Target, a bacterial DUF7716 domain-containing protein: MKLRDVLLKSEELDENDVVFAMKPWSLETEAKVVSFAPGDFVPRFLQDDLFEYFLEAPLIADIRSQITDEGGDPEEVLRILLYYAENDAFLQR
Starting binder, a nanobody: QVQLVESGGGLVQPGGSLRLSCAASGFDGNIFVMGWYRQAPGKQRELVARFVLGEYKVYADSVKGRFTISGDNAKNTVYLQMNSLKPEDTAVYYCNALIGPYDSPRPLDSYWGQGTQVTVSS

Here is the predicted structure of the unmutated complex.
């Protein structure tokens, strides 16, 4: 499943879903959606170290709604989600 | 506190040009989008242009080909070059930014400037 398709249909994700994606990250990379029970450990990598933690469904939904509320189009959502995932760890203080 | 400061508005004749500027300050975080909206008396605020992640540009159909959005990422500043101005472009122009401050409880927040008047009249 392509990351683009997962993100375009992100309203269909459950709140316990986590998106994992293959590096290098692009909208055309392979992605997996995995559900975790509340309180479960969410790994950085899935079983074969190919799929790395990308973003959790609630955060994806929050970012999408903020952009669409301002009149942003789906392309803005995709670009911002990629940037946010790539830069979140670098921008922590 | 986040502040957006607009400048560059004024009175101009039809066919003339203006350049608006907006500088964002008072945050430590990422700017995801900066843009321009406008509101004429008695009308709803409408999108003019958006500048996404310093590269992806979106324009309203009514301004496409006449207005150009650009920016200086080092100064957290966006510009709107308005050419071939028409009386229907008369409005208050507002700067908007979607910013993710590092210490905010939300991933993104929307911020607005106070507006700058653009008047196109003979």
């Amino acid at each position: 499943m392509k990351l683009r398709d997962v993100l375009l249909k992100s309203e269909e994700l459950d709140e316990n879903d986590v998106v994992f994606a293959m590096k290098p990250w692009s909208l055309e990379t392979e992605a997996k959606v995995v559900s975790f029970a509340p309180g479960d450990f969410v790994p950085r990598f899935l079983q074969d170290d190919l799929f790395e933690y990308f973003l959790e469904a609630p955060l994806i939904a929050d970012i999408r709604s903020q952009i669409t509320d301002e009149g942003g189009d789906p392309e803005e959502v995709l670009r911002i989600l990629l940037y946010y995932a790539e830069n979140d760890a670098f921008l922590q203080r | 506190q986040v502040q957006l400061v607009e400048s560059g508005g004024g009175l101009v004749q039809p066919g003339g040009s203006l350049r608006l500027s907006c500088a964002a300050s008072g945050f430590d975080g990422n700017i995801f989008v900066m843009g321009w909206y406008r509101q004429a008396p008695g009308k709803q605020r409408e999108l003019v242009a958006r500048f996404v992640l310093g590269e992806y540009k979106v324009y309203a159909d009514s301004v496409k080909g006449r207005f150009t959005i650009s920016g200086d990422n080092a100064k957290n500043t966006v510009y709107l070059q308005m050419n071939s101005l028409k009386p229907e472009d008369t409005a208050v122009y507002y700067c908007n930014a979607l910013i993710g401050p590092y210490d905010s409880p939300r991933p993104l927040d929307s911020y607005w400037g106070q507006g700058t008047q653009v008047t196109v009249s003979s």

Both chains are numbered sequentially as shown, so the nanobody's positions do not follow an antibody numbering scheme. Structures and outcomes alike are computed by a structure prediction model; no experiment has tested them.

The site lies mostly on target helices, with a short loop at G71, G72 and D73. It mixes three kinds of surface: acidic residues (E70, E75, E76), a basic one (R79), and a nonpolar and aromatic stretch (L59, I63, I67, I80, Y83, Y84). In the starting model, binder CDR1 places F32 against I80, Y83 and Y84. From CDR2, R50 forms a salt bridge with E76, E55 forms one with R79, and Y56 hydrogen-bonds to D73. From CDR3, P107 and L108 cover nonpolar ground, while S110 hydrogen-bonds to E70.

### Round 1: position 109

The replacement is D to T at position 109, in CDR3. The aspartate has no steady contact with the target.

Predicted affinity for D109T: improvement over the starting design. The threonine is kept. It only grazes target Q66, but binder L98 now rests on Q66 and L47 on G71, while Y102 loses L91 and L108 loses I67. One plausible reason is that removing a negative charge suits a site rich in acidic residues.

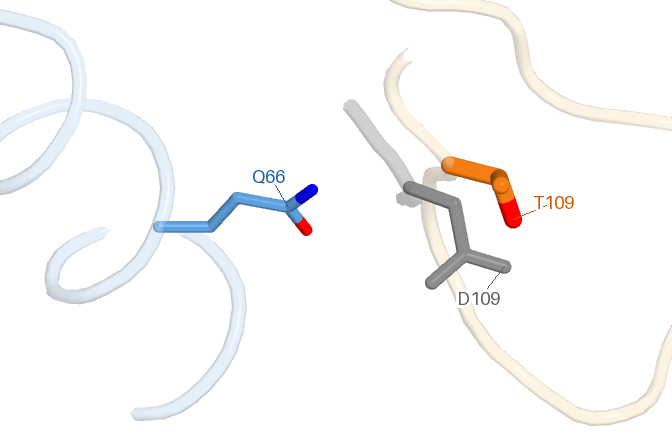
D to T at position 109 near target Q66, with the old side chain gray, the new one orange and the target blue. The close-ups each come from a single predicted structure, whose polar contacts are dashed; the text counts only contacts that most of the models share.

### Round 2: positions 32 and 101

Two replacements come together: F to Y at position 32, in CDR1, and P to V at position 101, in CDR3. F32 lies against target I80, Y83 and Y84; P101 makes slight contact with F90.

With F32Y and P101V, binding to the target is predicted to be enhanced, and both are carried forward. Y32 keeps the aromatic contacts and adds a hydrogen bond to D88, whereas V101 only brushes Q92. Binder N30 also hydrogen-bonds to D88, R50 reaches G72 and V58 meets E76. The tyrosine's added polar group probably helps beside an aspartate, but the pair was not separated.

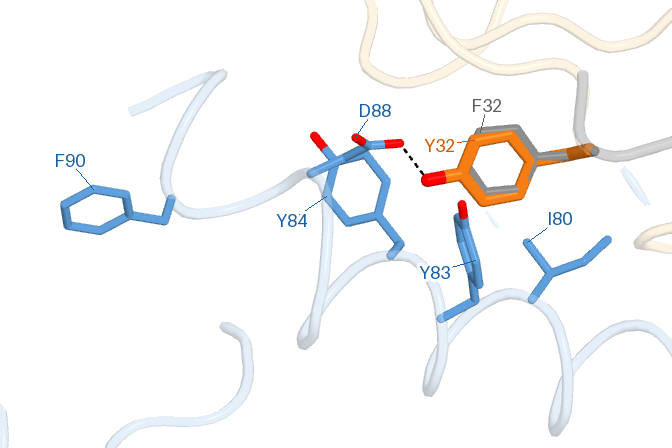
F to Y at position 32, with target I80, Y83, Y84, D88 and F90.

### Round 3: positions 58 and 100

The replacements are V to T at position 58, in CDR2, and G to A at position 100, in CDR3. V58 sits against target E76; G100 has no steady contact.

Following V58T and G100A, the target is predicted to be bound about as well as by the running best, which stays unchanged. T58 lightly meets D73 and A100 lightly meets D88. Nearby, E55 loses its salt bridge with R79, and the hydrogen bond of Y56 moves from D73 to R79. Valine and threonine are similar in size, which may be why the exchange is tolerated.

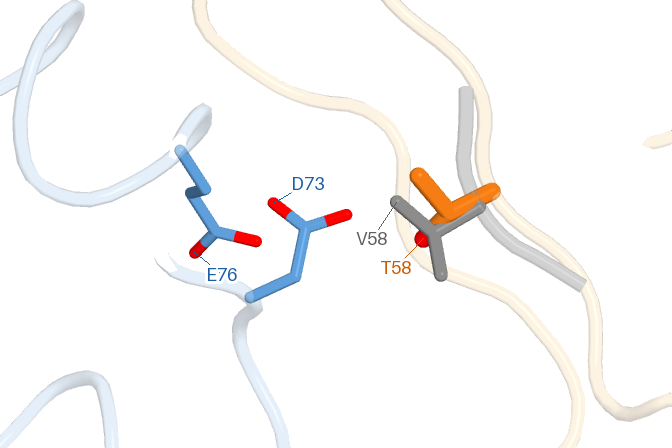
V to T at position 58, with target D73 and E76.

### Round 4: positions 32 and 105

Here Y becomes L at position 32 and P becomes G at position 105, in CDR3. Y32 contacts target I80, Y83, Y84 and D88, with a hydrogen bond to D88; P105 touches nothing on the target.

Variant Y32L with P105G: predicted affinity loss. Neither replacement is kept. L32 still meets I80 and Y83 but gives up Y84 and D88, and G105 remains without contact. Leucine has neither the aromatic ring nor the polar group of tyrosine, a likely part of the decline, though the glycine may contribute.

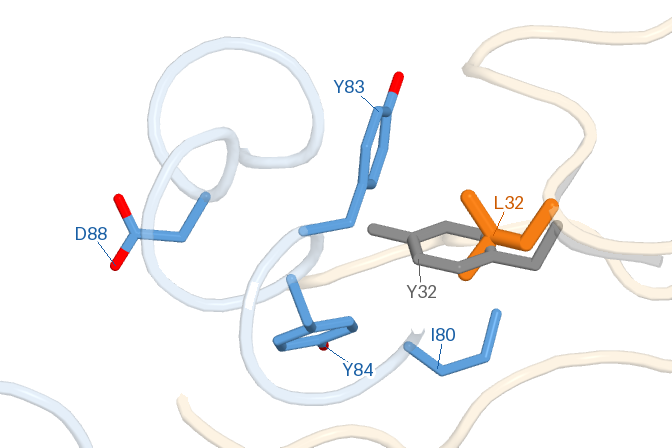
Y to L at position 32, with target I80, Y83, Y84 and D88.

### Round 5: position 105

P becomes I at position 105, this time alone. The proline is clear of the target.

The takeaway for P105I is that predicted binding holds steady, and the running best keeps its proline. The isoleucine makes no target contact either, which fits the lack of change.

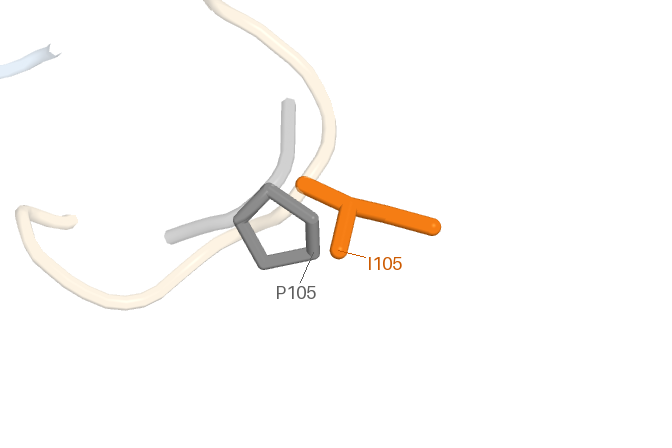
P to I at position 105, where no target residue is close enough to be drawn.

### Round 6: positions 56 and 108

The replacements are Y to R at position 56, in CDR2, and L to Q at position 108, in CDR3. Y56 hydrogen-bonds to target D73 and also lies against E75, E76 and R79; L108 fits against I63 and Y84.

Predicted affinity for Y56R with L108Q: a steep decline from the running best, which is retained. The model settles on no reliable placement for this variant, so new contacts cannot be read. Putting a polar glutamine where leucine met nonpolar surface may be costly, but the two changes cannot be told apart.

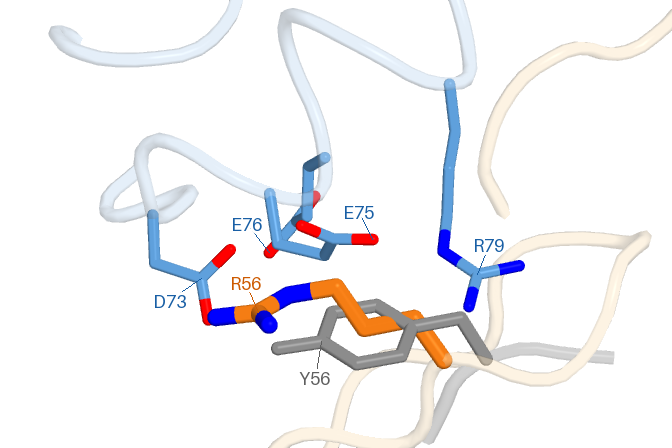
Y to R at position 56, laid onto the earlier design's pose, with target D73, E75, E76 and R79.

### Round 7: position 58

V to T at position 58 returns, now without a partner. The valine sits against target E76.

With V58T, binding to the target is predicted to be preserved, and the running best stands. T58 makes only slight contact with D73. The contact between V58 and E76 therefore seems dispensable, perhaps because the two side chains are so alike in size.

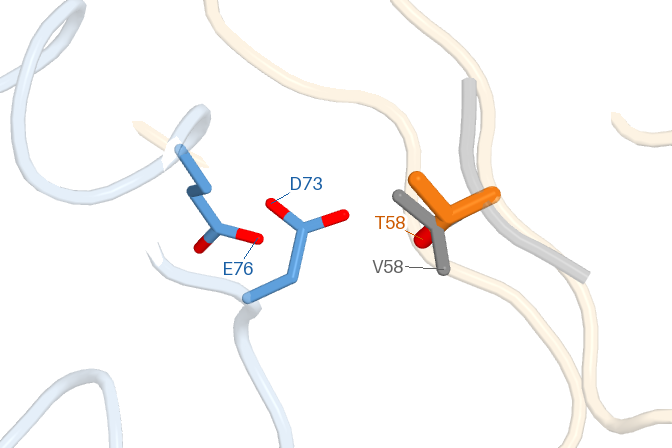
V to T at position 58 alone, with target D73 and E76.

### Round 8: positions 30 and 32

Both replacements fall in CDR1: N to L at position 30 and Y to V at position 32. N30 hydrogen-bonds to target D88, as does Y32, which also contacts I80, Y83 and Y84.

Following N30L and Y32V, the target is predicted to be bound far worse than by the running best, and both are dropped. L30 lies against Y83 and N87, while V32 retains only I80 and Y83. Both hydrogen bonds to D88 are gone, as is the one from Y37 to the backbone of E70. Nonpolar side chains cannot replace those polar links, a probable cause, though the shares of the two changes are unknown.

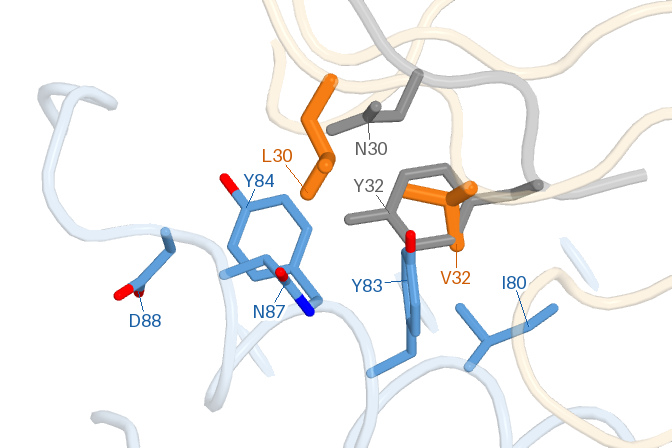
N to L at position 30 and Y to V at position 32, with target I80, Y83, Y84, N87 and D88.

### Round 9: position 107

P becomes K at position 107, in CDR3. The proline touches target L59, D62, I63 and Y84.

Variant P107K: predicted affinity parity. The running best keeps its proline. K107 has only a faint contact with Y84, but neighboring R106 gains a salt bridge with E56 and a hydrogen bond from its backbone to Y84. These gains may offset the contacts lost.

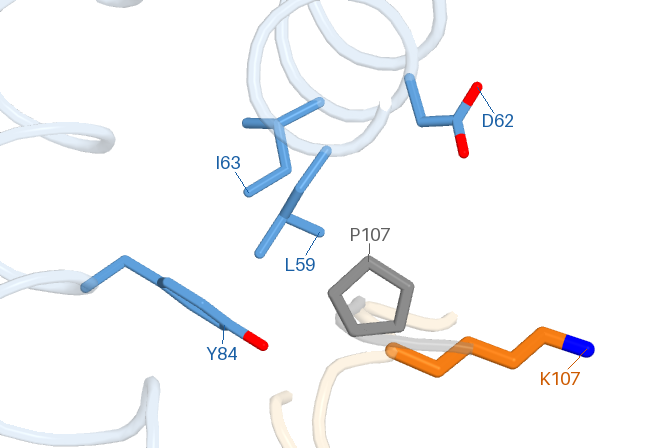
P to K at position 107, with target L59, D62, I63 and Y84.

### Round 10: position 96

N becomes R at position 96, in CDR3. The asparagine makes marginal contact with target E70.

The takeaway for N96R is that predicted binding stays level, so the replacement is not adopted. R96 forms a salt bridge with E70, a sensible pairing of opposite charges. The contacts do not show why this brings no gain; E70 may already be well served by the binder's other polar residues.

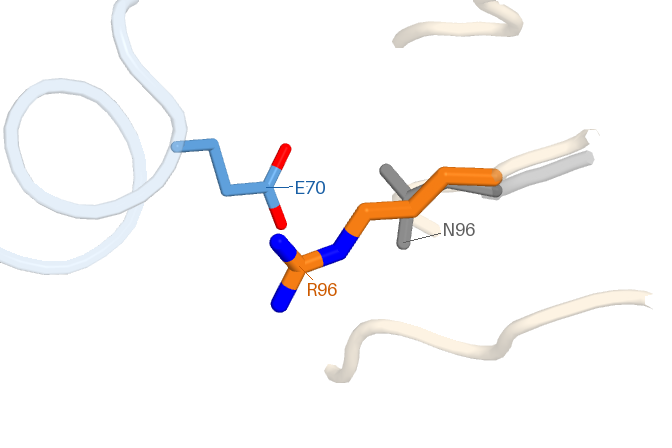
N to R at position 96, with target E70.

### Round 11: position 102

Y becomes L at position 102, in CDR3. The tyrosine has slight contact with target D88 and Q92.

Predicted affinity for Y102L: no departure from the running best, which remains as it was. L102 settles against L91 instead, a nonpolar match that may make up for the little that is lost.

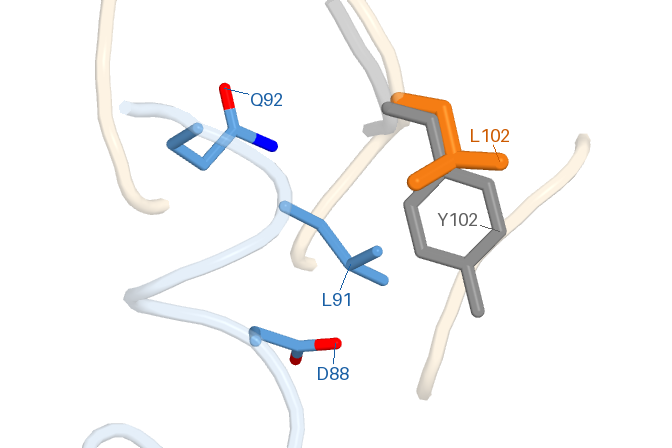
Y to L at position 102, with target D88, L91 and Q92.

### Round 12: positions 56 and 100

The replacements are Y to D at position 56 and G to S at position 100. Y56 hydrogen-bonds to target D73 and lies against E75, E76 and R79; G100 has no steady contact.

With Y56D and G100S, binding to the target is predicted to be diminished, and neither is kept. D56 gains a salt bridge with R79 but sits close to E76, which has the same charge. S100 hydrogen-bonds to D88, yet R50 loses its contact with E76. Repulsion between acidic groups is a likely factor, although the changes were made together.

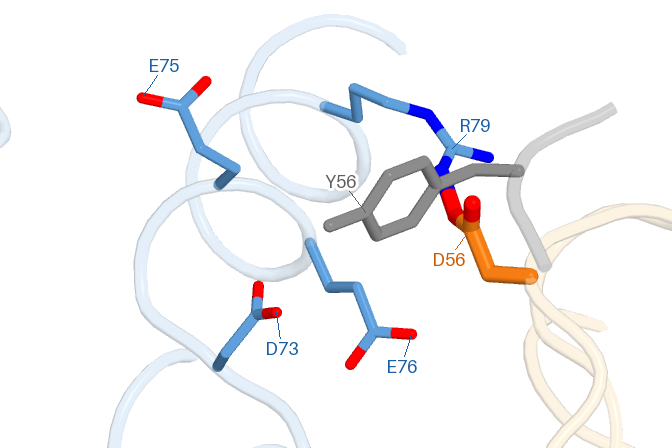
Y to D at position 56, with target D73, E75, E76 and R79.

### Round 13: position 98

L becomes R at position 98, in CDR3. The leucine rests on target Q66.

Following L98R, the target is predicted to be bound far worse than by the running best, which is unchanged. No dependable placement emerges, so the new contacts are unknown. Arginine is larger than leucine, and there may be little room for it here.

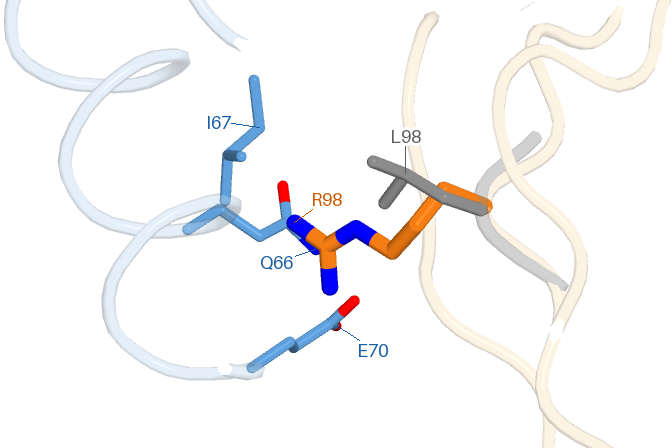
L to R at position 98, laid onto the earlier design's pose, with target Q66, I67 and E70.

### Round 14: positions 98 and 101

The replacements are L to Y at position 98 and V to T at position 101. L98 rests on target Q66; V101 just reaches Q92.

Variant L98Y with V101T: a large predicted affinity loss. Both are set aside. The model again gives no trustworthy arrangement. Tyrosine, too, is bulkier than leucine, but this pair alone cannot show which change matters.

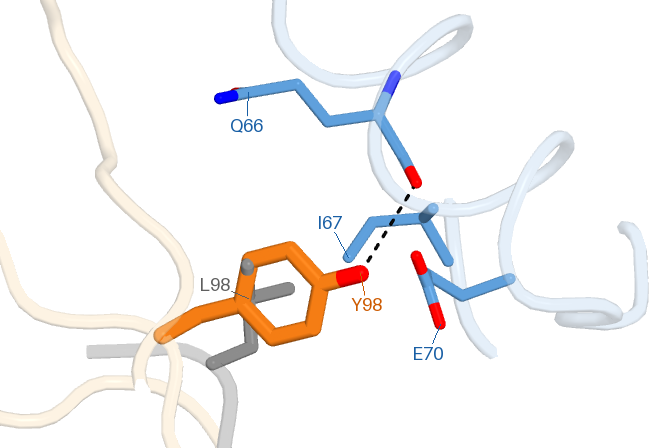
L to Y at position 98, from the pair with V101T, with target Q66, I67 and E70.

### Round 15: position 98

L to Y at position 98 is now made by itself, again replacing the leucine that rests on target Q66.

The takeaway for L98Y is that predicted binding deteriorates sharply, and the leucine stays. The placement is once more unreliable. The tyrosine is thus enough for a large loss without V101T, and excess size remains a reasonable explanation.

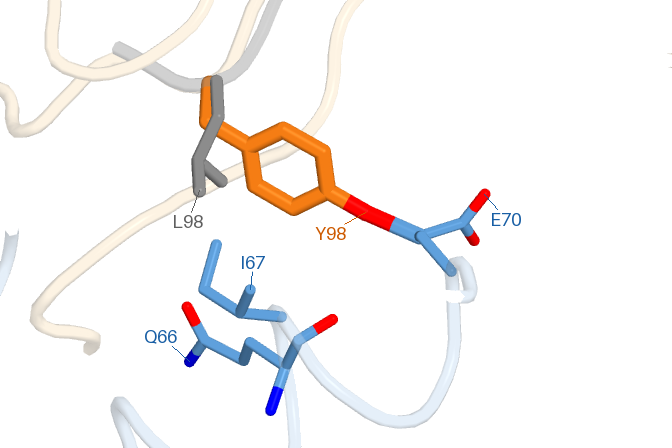
L to Y at position 98 alone, with target Q66, I67 and E70.

### Round 16: positions 55 and 103

The replacements are E to W at position 55, in CDR2, and D to Q at position 103, in CDR3. E55 forms a salt bridge with target R79; D103 barely reaches Q92.

Predicted affinity for E55W with D103Q: a large decline from the running best, which is kept. W55 lies against R79 without the charge pairing, and Q103 has no steady contact. R50 loses G72 and V58 loses E76. The missing salt bridge may contribute, but it also vanished in round 3 at no predicted cost, so the contacts leave much of this loss unexplained.

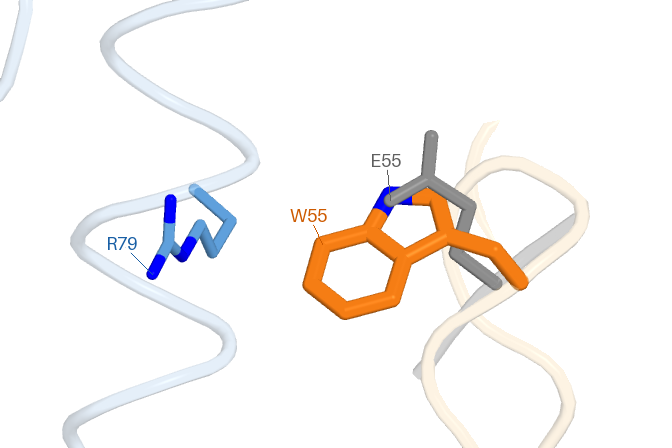
E to W at position 55, with target R79.

### Round 17: position 57

K becomes T at position 57, in CDR2. The lysine has no steady contact with the target.

With K57T, binding to the target is predicted to be preserved, and the running best keeps its lysine. T57 makes no contact either. V58 loses its contact with E76, a change that also proved harmless when V58 itself was replaced.

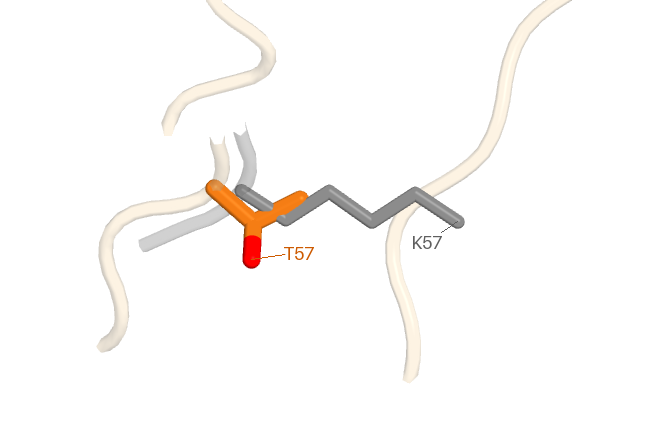
K to T at position 57, where no target residue is close enough to be drawn.

### The final design and what the site wants

The overall best is the design from round 2, which carries D109T, F32Y and P101V and is predicted to bind far better than the starting one: QVQLVESGGGLVQPGGSLRLSCAASGFDGNIYVMGWYRQAPGKQRELVARFVLGEYKVYADSVKGRFTISGDNAKNTVYLQMNSLKPEDTAVYYCNALIGVYDSPRPLTSYWGQGTQVTVSS

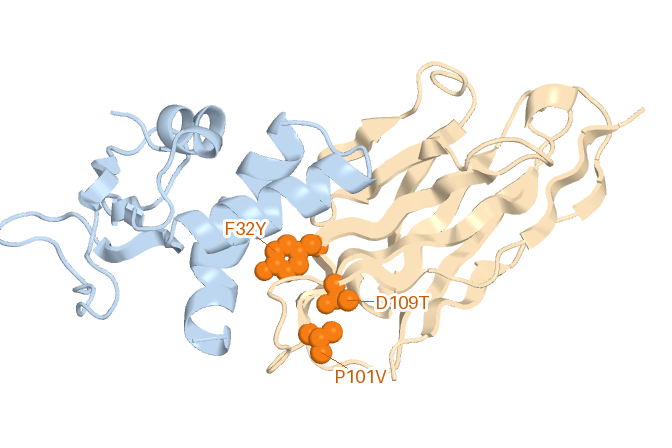
The whole final complex, with the target pale blue, the binder pale orange and the side chains that differ from the start as orange spheres.

The modelled interface, held with moderate confidence, rests on all three CDRs. At position 32 the predictions favor an aromatic side chain with a polar group, able to meet I80, Y83 and Y84 and to hydrogen-bond to D88. Leucine and valine there both accompany losses, though each came with a second change. A polar residue at position 30 adds another link to D88.

In CDR2, R50 answers the acidic E70 and E76. Position 56 appears to suit tyrosine, since arginine and aspartate both accompany declines, again with partners. Glutamate at 55 pairs with R79, and tryptophan is a doubtful substitute.

In CDR3, position 98 gives the clearest warning: keep leucine, because arginine and tyrosine, each tested alone, are predicted to cost a great deal. A nonpolar residue at 108 matches I63 and Y84, but its importance was never isolated. At 109, uncharged threonine is favored over aspartate.

Other positions are more forgiving. Threonine at 57 or 58, isoleucine at 105, leucine at 102, lysine at 107 and arginine at 96 all leave predicted binding about level. The last is a useful caution: a new salt bridge does not guarantee a predicted gain. What the predictions advise against is bulk at 98, loss of the aromatic ring at 32, and negative charge set close to the target's acidic residues without a clear partner.